Side-chain replacements in a minibinder against a streptococcal immunity protein

The target was the immunity protein 40 domain-containing protein from Streptococcus azizii.

Target sequence: MELNFLGKGVSLSEIGVNEYVYAWKHVDAVLSEIKKLNLVILGGDVYIEKNHRMTLTYDSWYYNRLYTPSDCKLSIDKARGYIYDYIEKNGDLYYFSFIL

Starting minibinder sequence: MKTVDELILDFLRDQLDYARRLVERGDYENAYIAANYVRALFRKIEMGIFAQIYPFLEQRGKDPDDVSDELYEALEEVKEEIKEFIKELEELQ

The two are predicted to dock like this:
């Protein structure tokens, strides 16, 4: 079961994926919710909407350490850094998934 | 006897082969759905492998990059196969 943080996720169910993706403007709030739950972000994928369908960009990141609860902050910092760098380089039309 | 990693890779390739058979029957939409499902599953398995292995290796003073080159190469091959298959389906529909 995948979480829809703050109800802001776009479902990937139409392409067969049981995940949610979040527009750039929701990322900080979603990361705050993940921190409140003390969850570790193992990585994520980047999507873009084409013809009303979420489409993979094949850009992604991963957290290089095995998680423990103490890794929550580090994994959030890595996700934030990746996403902010991505938006700076590529623009703000992208959606991000978080693998927990 | 195959290792757990080899069994996982076989499973992922079998799932991709199912999607390929759907293409052969002309069912491109379900092939696209199946291929995206396989990729999402692969990503979770890949992350799970790293999550289980890294602290075990660190406790033994091993560099995670010293884990079997065959496994890393096979994982990259599977990732590229899935990527190319999905891209081909996107061009059809």
């Amino acid at each position: 079961m995948e979480l829809n943080f703050l109800g802001k996720g776009v479902s990937l169910s139409e392409i067969g994926v049981n995940e949610y993706v979040y527009a750039w403007k929701h990322v900080d709030a979603v990361l705050s919710e993940i921190k409140k739950l003390n969850l570790v972000i193992l990585g994520g994928d980047v999507y873009i909407e084409k013809n009303h369908r979420m489409t993979l960009t094949y850009d992604s990141w991963y957290y290089n350490r095995l998680y423990t609860p103490s890794d929550c902050k580090l994994s959030i910092d890595k996700a934030r850094g990746y996403i902010y760098d991505y938006i700076e380089k590529n623009g703000d039309l992208y959606y991000f998934s978080f693998i927990l | 006897m195959k290792t757990v990693d080899e069994l996982i890779l076989d499973f992922l390739r079998d799932q991709l082969d199912y999607a390929r058979r759907l293409v052969e029957r002309g069912d491109y939409e379900n092939a696209y759905i199946a291929a995206n499902y396989v990729r999402a599953l692969f990503r979770k398995i890949e992350m799970g492998i790293f999550a289980q292995i890294y602290p075990f290796l660190e406790q033994r003073g091993k560099d995670p990059d010293d884990v079997s080159d065959e496994l890393y190469e096979a994982l990259e091959e599977v990732k590229e196969e899935i990527k190319e298959f999905i891209k081909e389906l996107e061009e059809l529909q």

Every structure and binding outcome here came from prediction, and none from measurement.

The first variant, Y37L+R39E+A40E, was predicted to be strongly deleterious relative to the starting design, which remained the incumbent, or best design so far. On binder helix 2, R39 had formed a salt bridge with target D45 and leaned on L56, while A40 lay against target V17 and Y37 skimmed that same loop. The variant could not be placed reliably. Repulsion between E39 and target D45 was a plausible cause, though no replacement was tested alone.

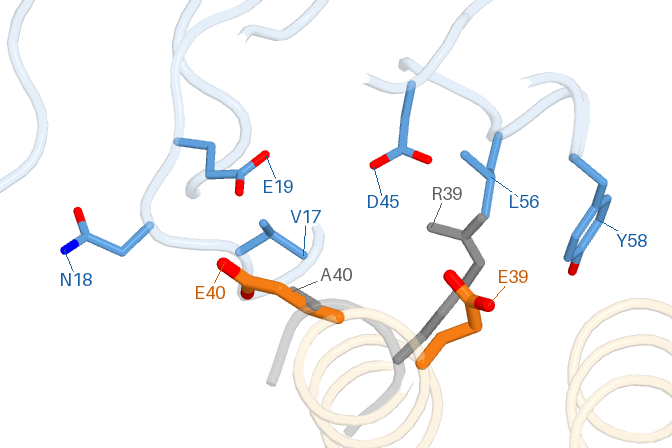
A40E and R39E near target V17, E19 and D45, with old side chains gray, new ones orange and target residues blue. Throughout, dashed lines are the polar contacts of just the one model drawn; the description keeps to bonds found in a majority of the models.

R43Y+K83N+E90Q was predicted to be strongly deleterious too. Binder R43, on helix 2, had paired with target D45 and hydrogen-bonded to the backbone of G44 and W61. On helix 3, K83 had rested against target Y58, which E90 only grazed. No dependable binding mode emerged, perhaps because tyrosine lacks arginine's charge and multiple hydrogen-bond donors.

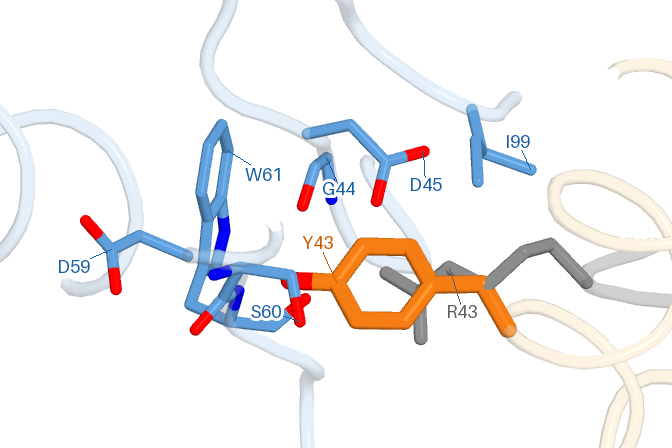
R43Y, with the variant overlaid on the earlier pose, near target G44, D45 and W61.

For Y32N+A51I+Y54F, the predicted effect was severely deleterious. Along helix 2, Y32 had lain against target I15 and R53, A51 had met target Y67, and Y54 had brushed target L66. Lost aromatic surface at 32 or crowding at 51 might have contributed, but there was no trustworthy complex to inspect.

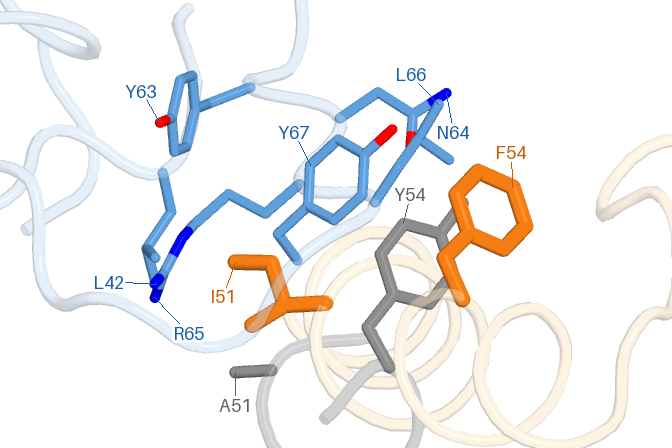
A51I and Y54F near target N64, L66 and Y67.

E29S+N36W+K87W was predicted to be highly deleterious. It removed the charge that paired binder E29 with target R53, and put tryptophans where N36 had met target I15 and K87 had met target Y58. These rings may have been too bulky, although the variant's placement was too uncertain to tell.

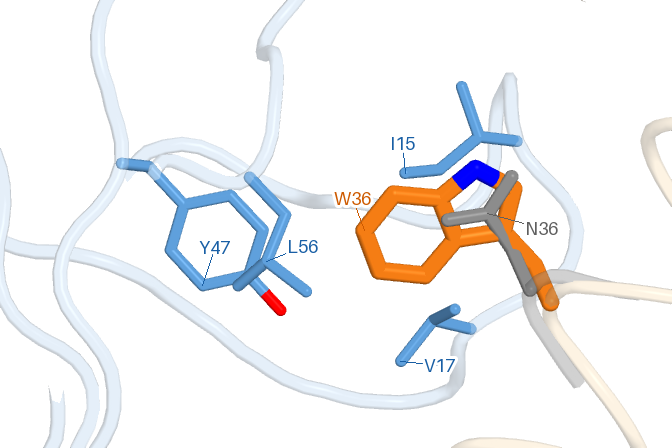
N36W near target I15, V17 and L56.

Next came A51G+P55S+K83E, predicted to be strongly deleterious, so the starting design was still the incumbent. Binder A51 and K83 had contacted target Y67 and Y58, respectively, while P55 scarcely reached target L66. Again no reliable complex formed. Glycine removes a methyl group and tends to loosen a helix, which offered one possible explanation.

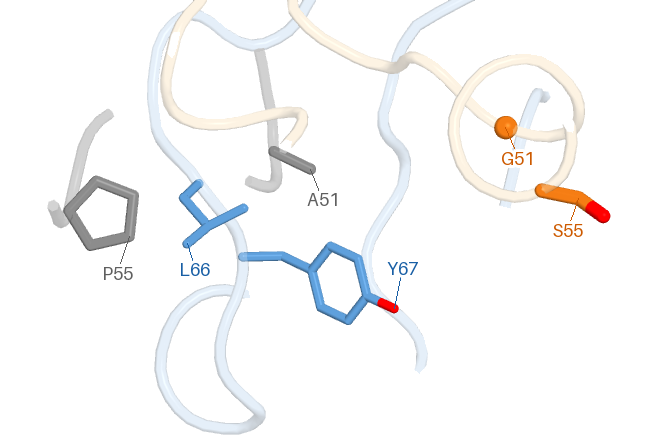
A51G and P55S, with the variant overlaid on the earlier pose, near target L66 and Y67.

M47L+P55Q was predicted to be beneficial and became the incumbent. On helix 2, L47 kept methionine's contacts with target L42, Y62 and I99 and also reached G43. Binder Q55 only grazed target Y67, and A51 lost its contact there. Leucine may have fitted the hydrophobic patch more snugly, or removing proline may have steadied the helix; the effects were not separated.

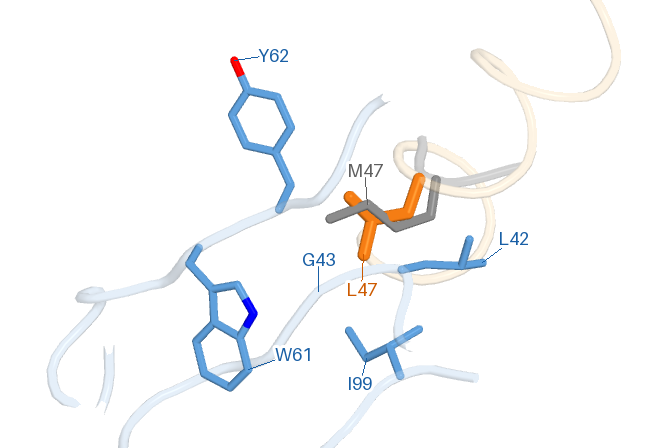
M47L among target L42, G43, Y62 and I99.

The single replacement R39Y was predicted to be beneficial and was carried forward. Tyrosine gave up the salt bridge to target D45 but retained target L56 and added Y58. An aromatic ring apparently suited this surface better than a charge, perhaps because binder R43 already paired with the aspartate.

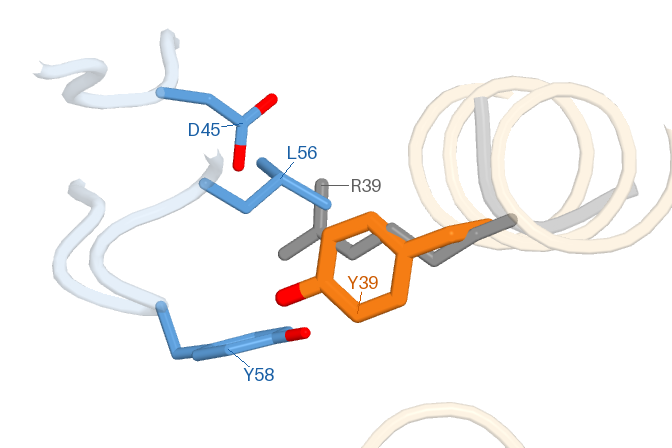
R39Y beside target D45, L56 and Y58.

L47W+Q55V was predicted to be strongly deleterious and was dropped. Binder W47 still met target L42, Y62 and I99 but lost G43, and V55 had no lasting contact. Binder R43 gained contact with target I99 but lost its hydrogen bond to W61, while Y39 parted from target Y58. The large indole may have displaced its neighbors along the helix.

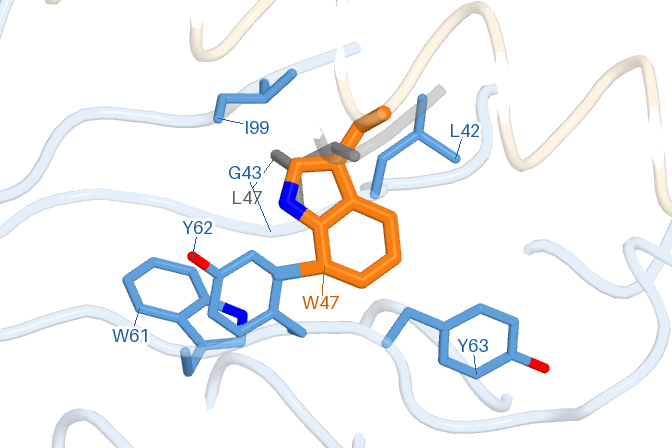
L47W near target L42, W61, Y62 and I99.

The prediction for R43K+K44I+Y54E was also strongly deleterious. Besides the network around R43, the incumbent had a salt bridge from K44 to target E2 and a contact from Y54 to target N64. The variant found no convincing position. Lysine keeps the charge at 43 but cannot reproduce arginine's hydrogen-bond geometry, and isoleucine cannot form a salt bridge, so either could have mattered.

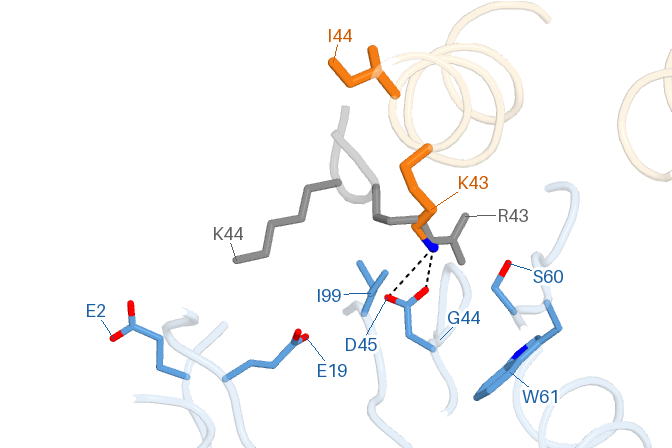
R43K and K44I near target E2, G44, D45 and W61.

I33M+Y37S+Y72K, predicted to be beneficial, became the next incumbent. Binder M33 kept isoleucine's contact with target I15 and extended to G16. S37, like the tyrosine before it, only skimmed this loop, and position 72 on helix 3 had no stable target contact in either form. Binder Y54 gained a hydrogen bond to target N64. Flexible methionine may have followed the loop more closely, but it could not be credited alone.

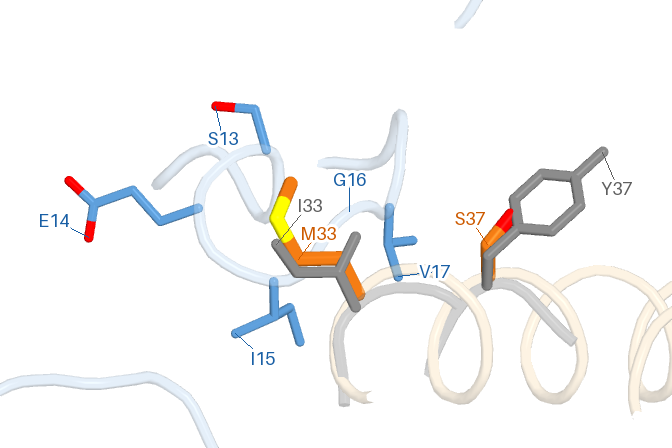
I33M and Y37S beside target I15, G16 and V17.

R43N+E58Q was predicted to be severely deleterious. The shorter N43 hydrogen-bonded to target D45 but lost the salt bridge and the backbone bonds to G44 and W61. Binder position 58 traded a salt bridge with target R65 for packing against L66. L47 also lost target G43, and Y54 lost target N64, suggesting that the helix sat less well without these charged anchors.

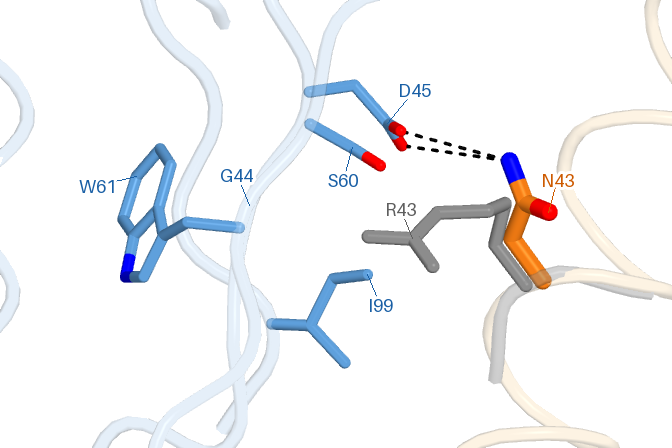
R43N near target G44, D45 and W61.

V4I+Q15L+K87E was predicted to be beneficial, and all three replacements were kept. Positions 4 and 15 on helix 1 made no persistent target contact before or after, and E87 lay against target Y58 as lysine had. Binder Y54 gained contact with target R65 but lost its hydrogen bond to N64. The contacts did not explain the gain.

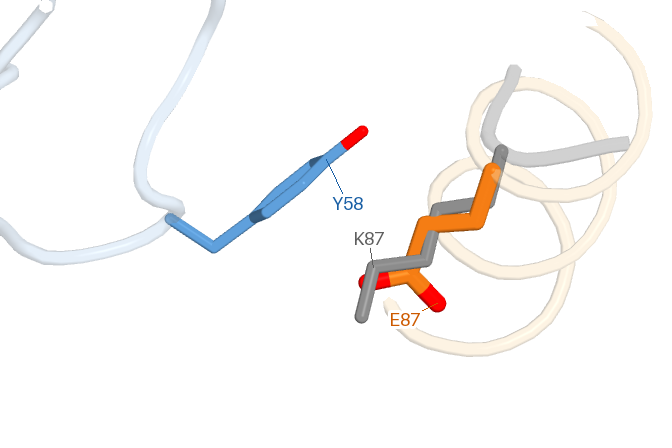
K87E beside target Y58.

On its own, Y39L was predicted to be strongly deleterious. Leucine retained target L56 but no longer reached Y58, and binder R43 packed less closely against target D45. A new contact between Q55 and target L66 evidently did not compensate. Together with R39Y, this suggested that position 39 benefited from spanning both target L56 and Y58.

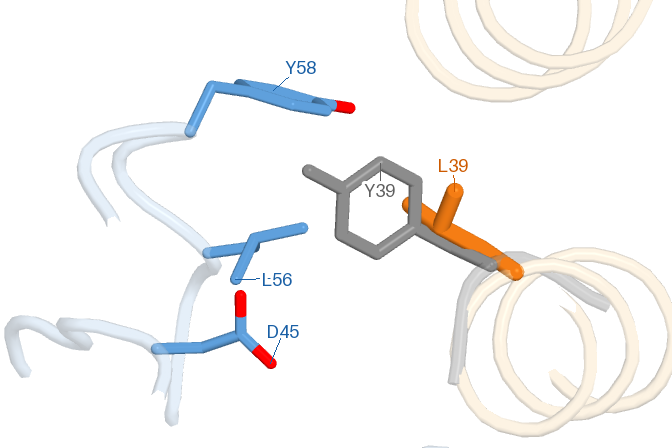
Y39L beside target D45, L56 and Y58.

Y18K+G48R+Y54R was predicted to be neutral, leaving the incumbent in place. Binder R48 gained a hydrogen bond to the backbone of target L100, while R54 only brushed target N64, where tyrosine had covered N64, R65 and L66. Position 18 on helix 1 stayed off the interface. The gain and loss may have cancelled.

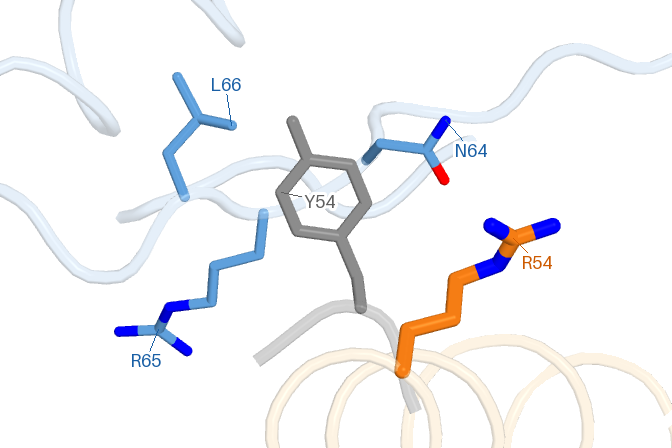
Y54R near target N64, R65 and L66.

A40M+R43V+K44Q had a highly deleterious predicted effect. Binder M40 reached target E19 as well as V17, and S37 gained a hydrogen bond to the backbone of target G16. However, V43 merely rested against target I99, and Q44 lost the salt bridge to target E2. The new contacts seemed a poor substitute for the lost polar network.

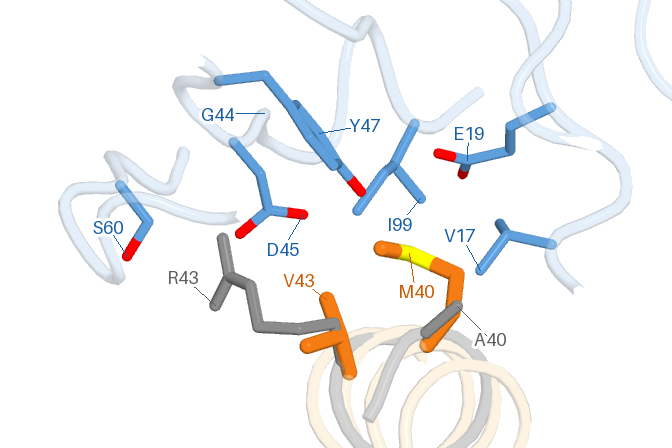
R43V and A40M near target V17, E19, D45 and I99.

N36V+L47Y was predicted to be strongly deleterious. Binder V36 still met target I15, and Y47 kept leucine's partners while adding a hydrogen bond to the backbone of target G44. Further contacts appeared elsewhere, although Y54 lost target R65. The contacts left this outcome unexplained; valine's modest helix propensity or the cost of burying a hydroxyl might have contributed.

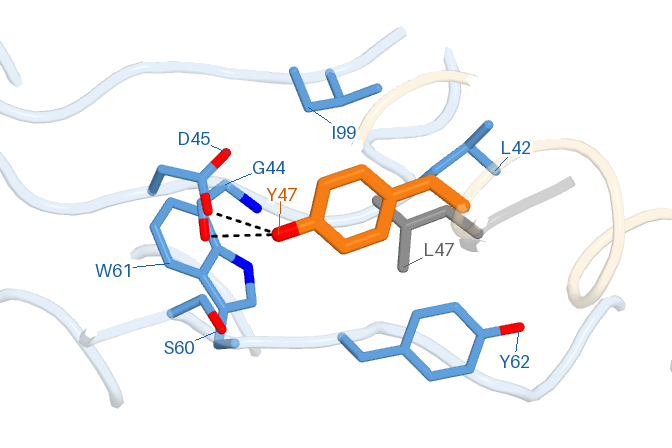
L47Y among target L42, G44, Y62 and I99.

Y39F+L47M+Q55N was predicted to be deleterious and was not kept. Binder F39 preserved contact with target L56 and Y58, and N55 settled against target L66 and Y67, hydrogen-bonding to the latter's backbone. M47 lost target G43. This was consistent with a preference for leucine at 47, without isolating it.

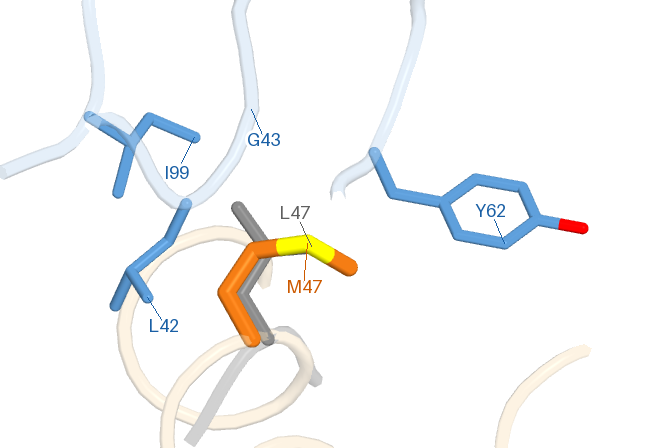
L47M among target L42, G43, Y62 and I99.

D14E was predicted to be neutral, and the incumbent stood. Neither side chain at this helix 1 position held a contact with the target, so lengthening it while keeping its charge probably changed little.

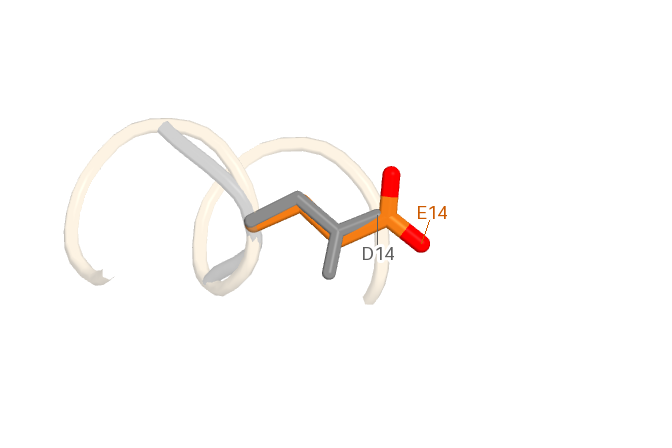
D14E, with no target residue near enough to be drawn.

The best design overall was the starting sequence with V4I+Q15L+I33M+Y37S+R39Y+M47L+P55Q+Y72K+K87E. Together these replacements were predicted to be strongly beneficial, and the interface was modelled with confidence.

Final sequence: MKTIDELILDFLRDLLDYARRLVERGDYENAYMAANSVYALFRKIELGIFAQIYQFLEQRGKDPDDVSDELKEALEEVKEEIKEFIEELEELQ

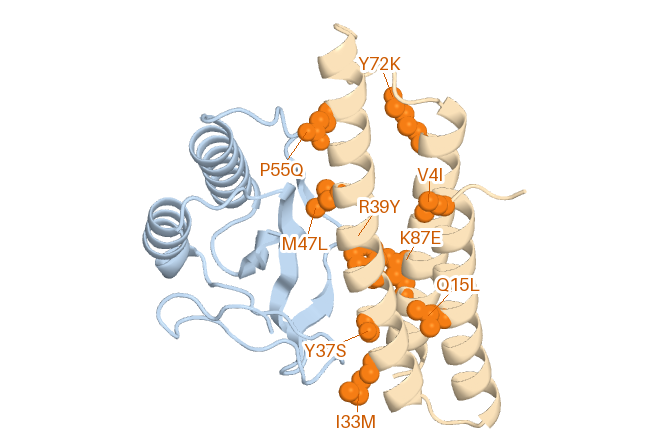
The whole final complex, with the target pale blue, the binder pale orange and side chains that differ from the start as orange spheres.

The predictions favored an interface carried by binder helix 2 and centered on R43, which paired with target D45 and hydrogen-bonded to the backbone of G44 and W61. Every variant lacking this arginine fared far worse, although each had other replacements too. The clearest single-position evidence was at 39, where tyrosine, spanning target L56 and Y58, outperformed arginine and leucine. At 47, the favored designs placed a medium-sized hydrophobic side chain, leucine, against target L42, G43, Y62 and I99.

Around this center, the best model kept salt bridges from binder E29 to target R53 and from binder K44 to target E2. Binder Y32, M33, N36 and the small A40 covered the target loop from I15 to V17, binder Y54 lay along target N64 to L66, and K83 and E87 on helix 3 met target Y58. The predictions disfavored combinations that removed the charged anchors, put acids at 39 and 40, or placed large aromatics at 36 or 47, and extra contacts alone did not ensure better predicted binding.